# Side-chain swaps in a minibinder against PixA

A histidine in a surface loop, approached by two helices of the binder, lay at the centre of the site. It belonged to the target, the methionine-rich PixA inclusion body protein of Xenorhabdus szentirmaii. All structures and outcomes described here were predicted by a model, and none came from experiment.

Target sequence: MRNIDIMLAVKAEDIMKDFGKLSKDVNKPVLIHPTLLNRKYLRLLPEDDRVVCVDDELTLSIKANLGDVIRLNVRSLNHETTYSPALVKMEPMNLLKDNLVSMVSLPSVENVMRPVATVDMRNTVDIDINTIKDYHWKVSVNELPSIDRINTMYYRSTIAIYRDKLLMGYIAVETGLILENDVVL

Starting binder, 68 residues: PDQEDLDFLAREFDKAADLILNRGLPTMRNYRRASTAFRTYERLAGPDNVAREMQRAYERVEDAARRS

Here is the predicted structure of the unmutated complex.
Amino acid sequence: MRNIDIMLAVKAEDIMKDFGKLSKDVNKPVLIHPTLLNRKYLRLLPEDDRVVCVDDELTLSIKANLGDVIRLNVRSLNHETTYSPALVKMEPMNLLKDNLVSMVSLPSVENVMRPVATVDMRNTVDIDINTIKDYHWKVSVNELPSIDRINTMYYRSTIAIYRDKLLMGYIAVETGLILENDVVL
Amino acid sequence: PDQEDLDFLAREFDKAADLILNRGLPTMRNYRRASTAFRTYERLAGPDNVAREMQRAYERVEDAARRS
Repeated sequence: MRNIDIMLAVKAEDIMKDFGKLSKDVNKPVLIHPTLLNRKYLRLLPEDDRVVCVDDELTLSIKANLGDVIRLNVRSLNHETTYSPALVKMEPMNLLKDNLVSMVSLPSVENVMRPVATVDMRNTVDIDINTIKDYHWKVSVNELPSIDRINTMYYRSTIAIYRDKLLMGYIAVETGLILENDVVL
Repeated sequence: PDQEDLDFLAREFDKAADLILNRGLPTMRNYRRASTAFRTYERLAGPDNVAREMQRAYERVEDAARRS
């Protein structure tokens, strides 16, 4: 089992600035055009050779093997931690054929423990490592497509934006996911 | 709002609407592209700042979606 990590850095401050008050109804998030998200508000981090954004609309192509686990989370790019984004829903869209729906598991949440560096701000920088509770979304690769077929799975992901503990609202992104065989040549 | 973003969204809407209304390609993907471009534009510009022609085109897109 290999893990394929996808981290989306979210420019939450820029979203709040440009879109203003967001919906606080998780079922009616503010939808943002994926090309605009890709260009201005999201960045794929870290870069993984197995994960490639293949268009300007956040369609991700992932080179995978059977049993691989694709793990997804979001982080803020804000230098100041004014806003905290959180992925709160990830829903497959009803545009897939039956065989495409069976290629990956339904998205689910997994809790994790994450080490985080902190500093003591005296005359010298002392680093301390603390462990925090965190989470990610995951899908497991249950089937791979035939080599001569491109199958795109579509998801709607809902992202909450918090300022400290205050919910500012929800945005949504609709993206594509393409599985490819990870063929070593 | 950034006018370059609004111009981009209007062009994206026009492309998707043209495919649906004039090119015989009323696919769900094209409906989603048109709707997403329009709703993002409306949110950034404000509903009162959507050109009447764009609003009317979106109404035709929605009508086509209901009939398919």

That histidine, target His33, met Phe8 and Leu9 from the binder's first helix and Thr36 and Thr40 from its second. Each design was made from the current lead, the best binder so far, and compared with it. All swaps were in the binder.

## Leucine 44 to methionine

Leu44, in the second helix, rested against target Asp18 and Phe19. Swapping it for methionine left predicted binding essentially unchanged, and the starting binder remained the current lead. Methionine kept Phe19 and traded Asp18 for target Leu36, apparently an even exchange between similar hydrophobic side chains.

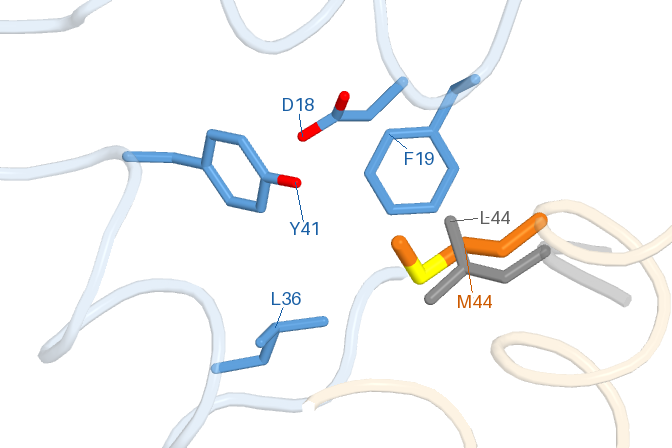
Leucine 44 to methionine, with the old side chain gray, the new one orange, and target Asp18, Phe19, Leu36 and Tyr41 blue. These views use one predicted model apiece and draw its polar contacts as dashes; some don't hold up in repeat predictions, and the text doesn't count them.

## Threonine 40 to valine

Valine replaced Thr40, which touched target Phe19, Ile32 and His33 and hydrogen-bonded to the backbone of Leu31 and His33. By the model, this design was far less likely to bind. It could not be placed reliably on the target. Valine has nearly the shape of threonine, with a methyl in place of the hydroxyl, so lost hydrogen bonds were the probable cause.

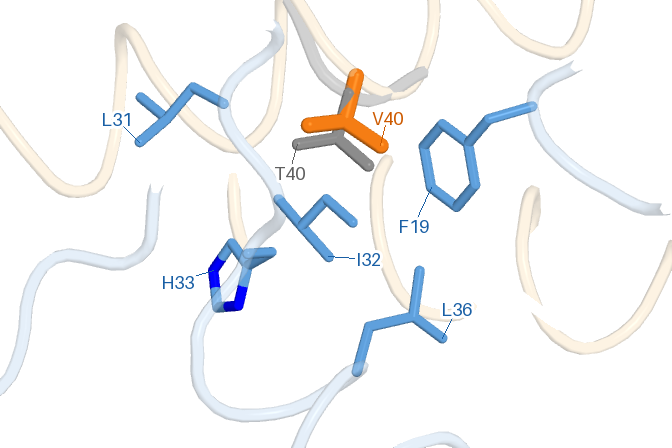
Threonine 40 to valine, among target Phe19, Leu31, Ile32 and His33.

## Phenylalanine 8 to asparagine

In the first helix, Phe8 lay against target His33 and Thr35. Asparagine here was predicted to impair binding severely. No dependable complex emerged, but a small polar amide presumably could not cover the surface that the ring had covered.

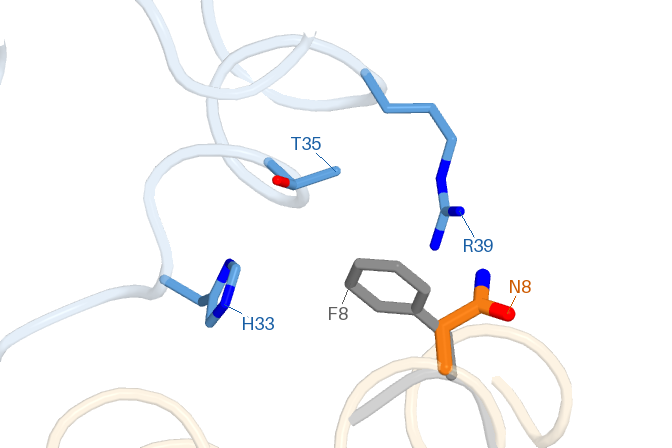
Phenylalanine 8 to asparagine, laid onto the earlier pose beside target His33, Thr35 and Arg39.

## Alanine 37 to valine

Ala37, which only grazed target His33, became valine. The model rated binding much less likely, and the new contacts were uncertain. A branched side chain may have crowded the histidine, and valine also suits helices less well than alanine. A light contact need not mean spare room.

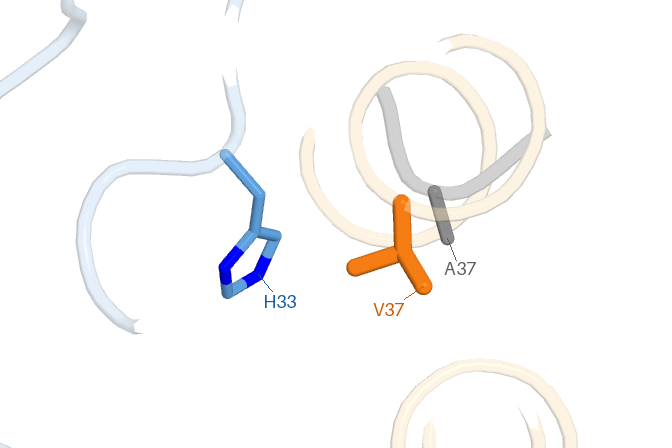
Alanine 37 to valine, next to target His33.

## Threonine 40 to isoleucine

Isoleucine took the place of Thr40, the hydrogen-bonding partner of the target backbone at Leu31 and His33. Predicted binding fell sharply, with no trustworthy pose. A larger hydrophobic group served no better than valine, which again pointed to the hydroxyl. Burying backbone polar groups without a partner is generally costly.

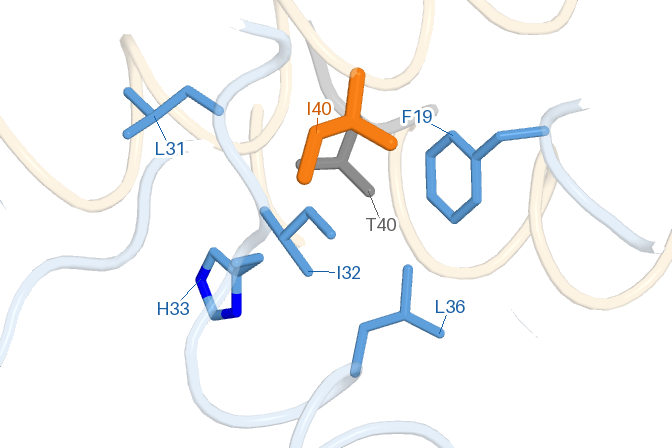
Threonine 40 to isoleucine, among target Phe19, Leu31, Ile32 and His33.

## Phenylalanine 8 to aspartate, arginine 43 to glutamate, leucine 44 to methionine

This design put aspartate at 8, glutamate at 43 and methionine at 44. Phe8 had covered target His33 and Thr35, and Leu44 had met Asp18 and Phe19. Arg43 had lain along target Phe19 and Val30, hydrogen-bonding to the backbone of Lys21.

Together the swaps were predicted to impair binding, and the pose was unresolved. Since methionine alone had been neutral, suspicion fell on the acids, one removing a ring and the other a hydrogen-bond donor. The contacts did not explain why the loss was milder than with Asn8 alone.

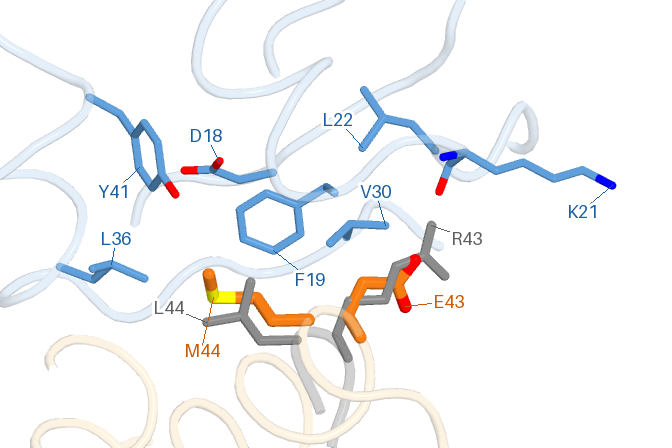
Arginine 43 to glutamate and leucine 44 to methionine, near target Asp18, Phe19, Lys21 and Val30.

## Aspartate 5 to glutamine

Asp5, in the first helix, touched target Leu36 and formed salt bridges with target Arg39 and Lys40. With glutamine there, the design was less likely to bind, by the model. Its placement was uncertain, but a neutral amide probably gave up useful attraction to this basic patch.

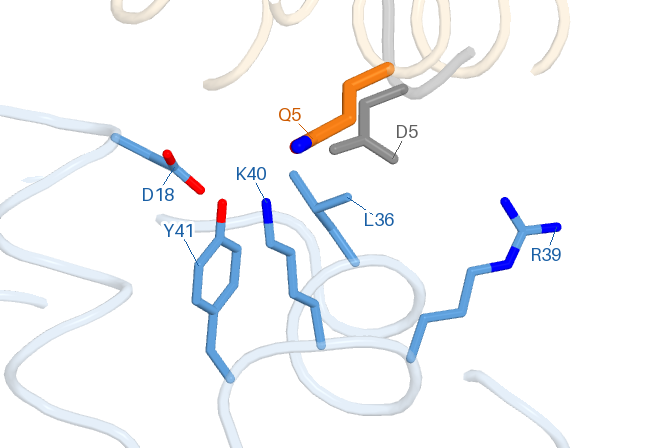
Aspartate 5 to glutamine, facing target Leu36, Arg39 and Lys40.

## Aspartate 2 to arginine

Asp2, in the binder's opening loop, made only glancing contact with target Lys40. The swap to arginine impaired predicted binding and gave no clear pose. Charges act at a distance, so the same basic patch may have repelled the new side chain.

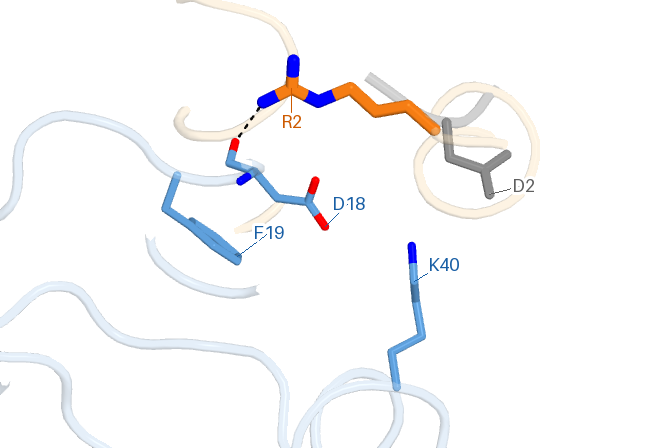
Aspartate 2 to arginine, with target Asp18, Phe19 and Lys40.

## Arginine 32 to glutamate

Glutamate replaced Arg32, which leaned on target Met93 from the second helix. Binding became less likely in the model, which settled on no firm arrangement. A carboxylate plausibly made a poor neighbour for both the hydrophobic methionine and nearby target Glu174.

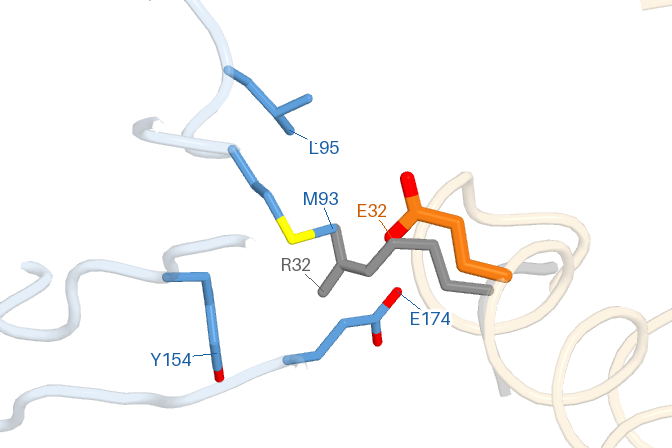
Arginine 32 to glutamate, near target Met93, Leu95, Tyr154 and Glu174.

## Arginine 32 to isoleucine, arginine 33 to tyrosine, leucine 44 to arginine

Arg32 had touched target Met93, Arg33 had formed a salt bridge with target Glu57, and Leu44 had adjoined target Asp18 and Phe19. They became isoleucine, tyrosine and arginine, respectively. The combination was predicted to impair binding greatly, leaving no reliable contacts to read. A bulky ring at 33 or a charge at 44 might have fitted badly, but no swap was isolated.

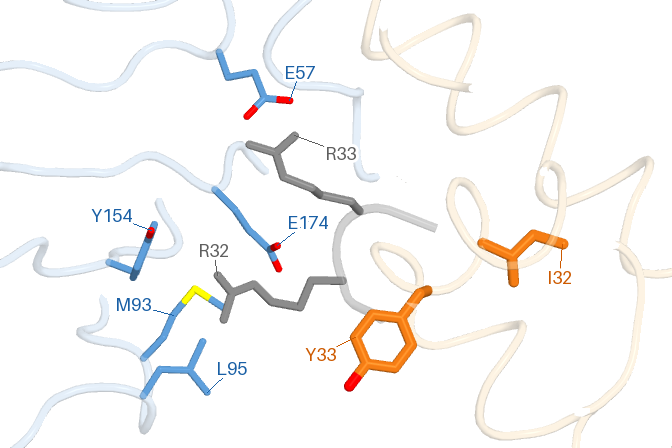
Arginine 32 to isoleucine and arginine 33 to tyrosine, laid onto the earlier pose near target Glu57, Met93 and Tyr154.

## Arginine 29 to leucine, arginine 33 to isoleucine, arginine 39 to glutamate

Leucine replaced Arg29, which brushed target Glu57 and Tyr154, and isoleucine replaced Arg33, the salt-bridge partner of Glu57. Glutamate replaced binder Arg39, which just reached target Leu31.

The model judged this design far less likely to bind and could not position it with confidence. The large shift toward negative charge may have been unfavorable near target Glu57 and Glu174. The starting binder was still the current lead.

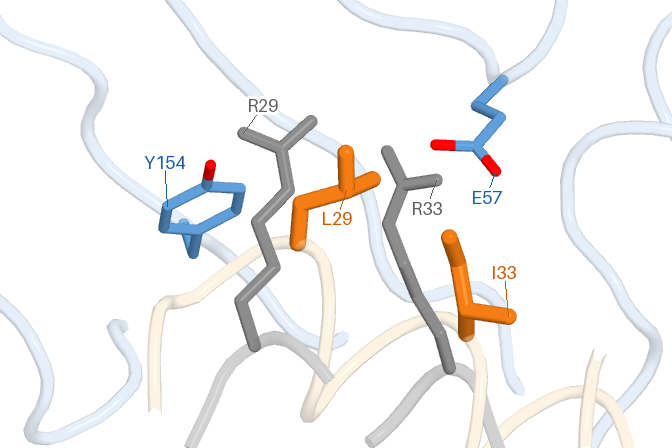
Arginine 29 to leucine and arginine 33 to isoleucine, overlaid on the earlier pose with target Glu57 and Tyr154.

## Arginine 43 to histidine

Arg43, lying along target Phe19 and Val30 and bonded to the Lys21 backbone, became histidine. This swap was predicted to improve binding greatly, and the design became the current lead.

His43 kept those contacts and also hydrogen-bonded to the backbone of Phe19. Elsewhere, binder Thr36 gained a hydrogen bond to target Glu174. The compact imidazole ring probably offered both a flat packing surface and well-placed nitrogens, with less flexibility to lose than arginine.

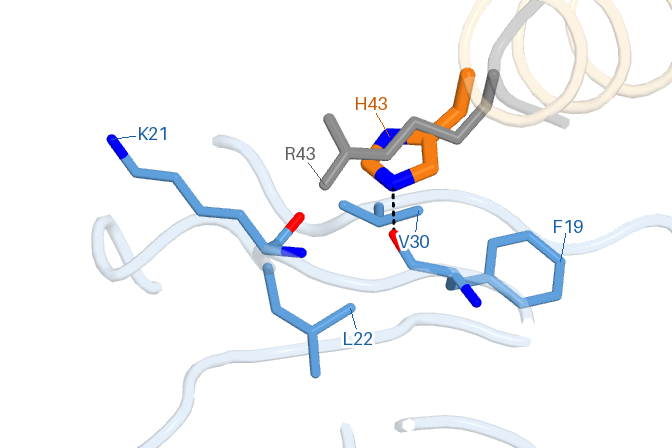
Arginine 43 to histidine, beside target Phe19, Lys21, Leu22 and Val30.

## Leucine 44 to histidine

In the current lead, Leu44 touched target Phe19. Histidine at this position made binding much less likely, by the model, and no convincing complex formed. Since methionine had been tolerated, the position seemed to prefer a nonpolar, adaptable side chain to a polar ring.

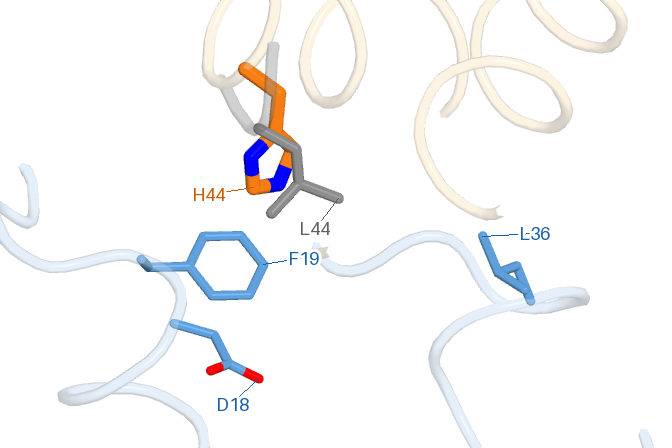
Leucine 44 to histidine, beside target Asp18, Phe19 and Leu36.

## Proline 26 to leucine, arginine 32 to isoleucine, arginine 39 to tyrosine

Pro26, a loop residue with no steady target contact, became leucine, and Arg32, against target Met93, became isoleucine. Tyrosine replaced binder Arg39, which in the current lead touched target Leu31, hydrogen-bonded to the backbone of Pro29 and sat near the like charge of Arg156.

The set improved predicted binding, and all three swaps were carried forward with His43. Leu26 reached target Leu96, Ile32 fitted against Met93, Tyr154 and Glu174, and Tyr39 kept the Leu31 contact. Binder Met28 gained target Met93 and Tyr154, while Thr36 gained Pro34.

In exchange, binder Asp2 lost a salt bridge to target Lys40, and binder Arg29 and Thr36 lost hydrogen bonds to Tyr154 and Glu174, respectively. Wider hydrophobic contact and less repulsion probably outweighed these losses, although no single swap could be credited. Isoleucine 32 had also appeared in a rejected design, a reminder that a group's outcome does not grade each member.

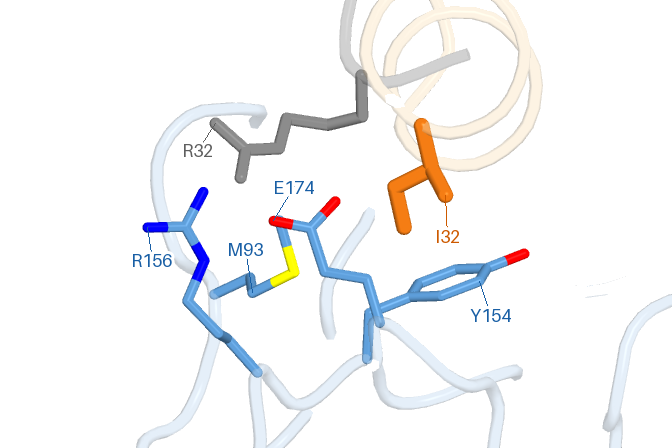
Arginine 32 to isoleucine, among target Met93, Tyr154, Arg156 and Glu174.

## Arginine 29 to isoleucine, tyrosine 31 to isoleucine, arginine 33 to glutamate

Arg29 and Arg33 both formed salt bridges with target Glu57, while Tyr31 lay against target Leu95. This design put isoleucine at 29 and 31 and glutamate at 33. A large loss of binding was predicted, without a dependable pose. Replacing the positive partners of Glu57 with a neutral residue and an acid likely turned attraction into repulsion, and losing the tyrosine ring may have added to the cost.

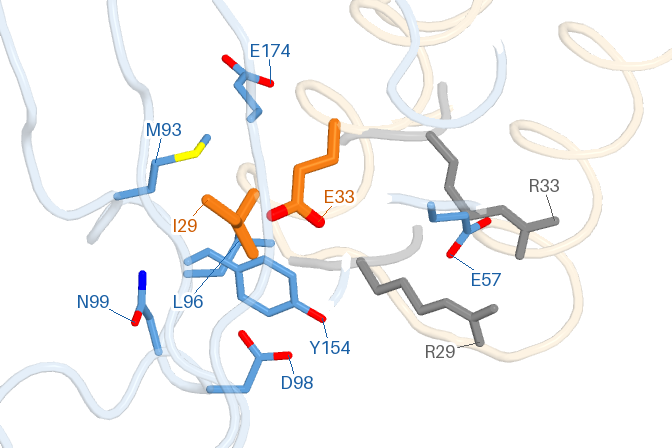
Arginine 33 to glutamate and arginine 29 to isoleucine, laid onto the earlier pose near target Glu57, Met93 and Tyr154.

## Glutamate 12 to leucine, methionine 28 to tyrosine, histidine 43 to leucine

Leucine replaced both Glu12, near the like charge of target Glu57, and His43, bonded to the target backbone at Phe19 and Lys21. Tyrosine replaced Met28, which nestled among target Met93, Leu95, Leu96 and Tyr154.

By the model, the result was far less likely to bind, and its contacts could not be assigned. Any relief of repulsion at 12 was presumably overwhelmed by lost hydrogen bonds at 43, a poor fit at 28, or both.

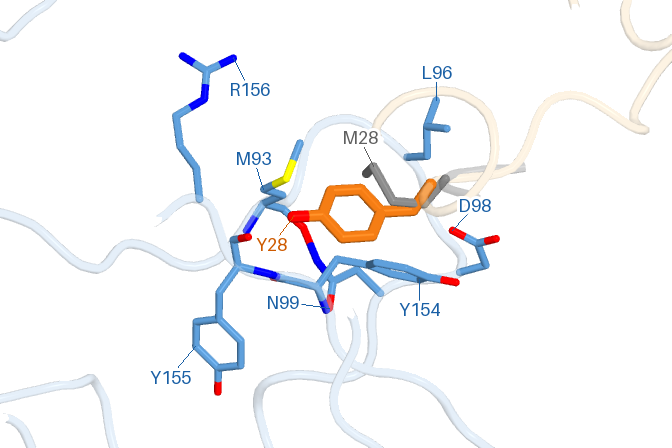
Methionine 28 to tyrosine, overlaid on the earlier pose among target Met93, Leu96, Asp98 and Tyr154.

## Arginine 33 to leucine

Arg33, which lay against target Glu57 and formed a salt bridge with it, became leucine. The model found this design more likely to bind, making it the current lead.

Leu33 still touched Glu57 and also reached target Pro34. Exposed salt bridges often contribute little, and binder Arg29 still paired with Glu57, so added nonpolar contact was probably the better bargain. The earlier designs with tyrosine, isoleucine or glutamate here had all carried other swaps, and the latter two had also removed Arg29.

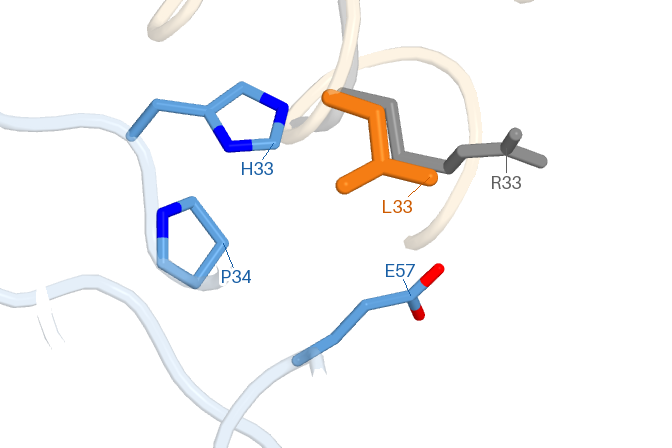
Arginine 33 to leucine, with target His33, Pro34 and Glu57.

## Methionine 28 to tyrosine

Met28 sat among target Met93, Leu95, Leu96 and Tyr154, its backbone hydrogen-bonded to Asp98. Tyrosine, now as the only swap, was predicted to impair binding strongly and was not kept.

Of those partners, Tyr28 retained only Tyr154. Binder Leu26 lost target Leu96 and Thr36 lost Leu31 and Pro34, although binder Leu9 picked up target Leu36. The rigid ring apparently could not settle where flexible methionine had, and disturbed the wider interface.

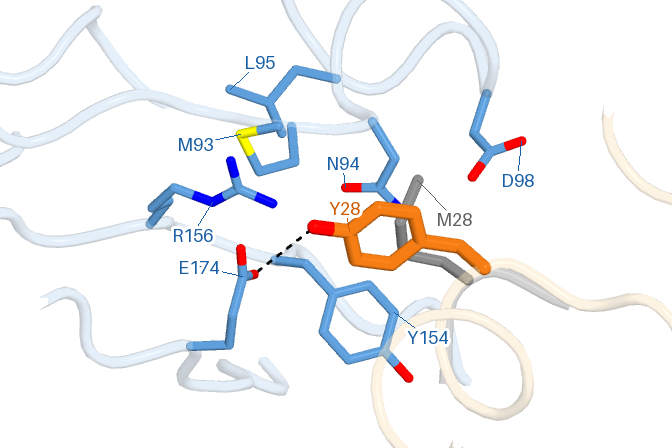
Methionine 28 to tyrosine, near target Met93, Leu95, Asp98 and Tyr154.

## The final design

The best design overall carried Leu26, Ile32, Leu33, Tyr39 and His43. By the model it was far more likely to bind than the starting binder, and its interface was predicted with confidence.

Final sequence: PDQEDLDFLAREFDKAADLILNRGLLTMRNYILASTAFYTYEHLAGPDNVAREMQRAYERVEDAARRS

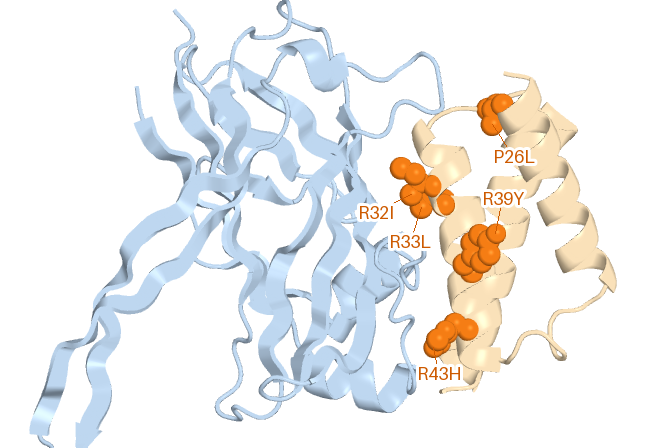
The whole final complex, with the target pale blue, the binder pale orange and side chains that differ from the start as orange spheres.

## What this target wants from a binder

The predictions favored polar groups that met the target's backbone: the hydroxyl of Thr40 at target Leu31 and His33, and the ring of His43 at target Phe19 and Lys21. Around them, they favored aromatic Phe8 and small Ala37 by target His33, and leucine or methionine at 44 against Phe19.

At the hydrophobic patch around target Met93, the model preferred flexible Met28, supported by Leu26 and Ile32, which were favored as a set with Tyr39. Leucine suited position 33 while Arg29 remained to pair with target Glu57. Aspartates at 2 and 5 suited the basic patch around target Lys40.

The predictions disfavored nonpolar replacements at 40, a small polar residue at 8, added bulk at 28 or 37, histidine at 44 and an acid at 32. Designs that left target Glu57 without a positive partner also fared badly, though each carried other changes too.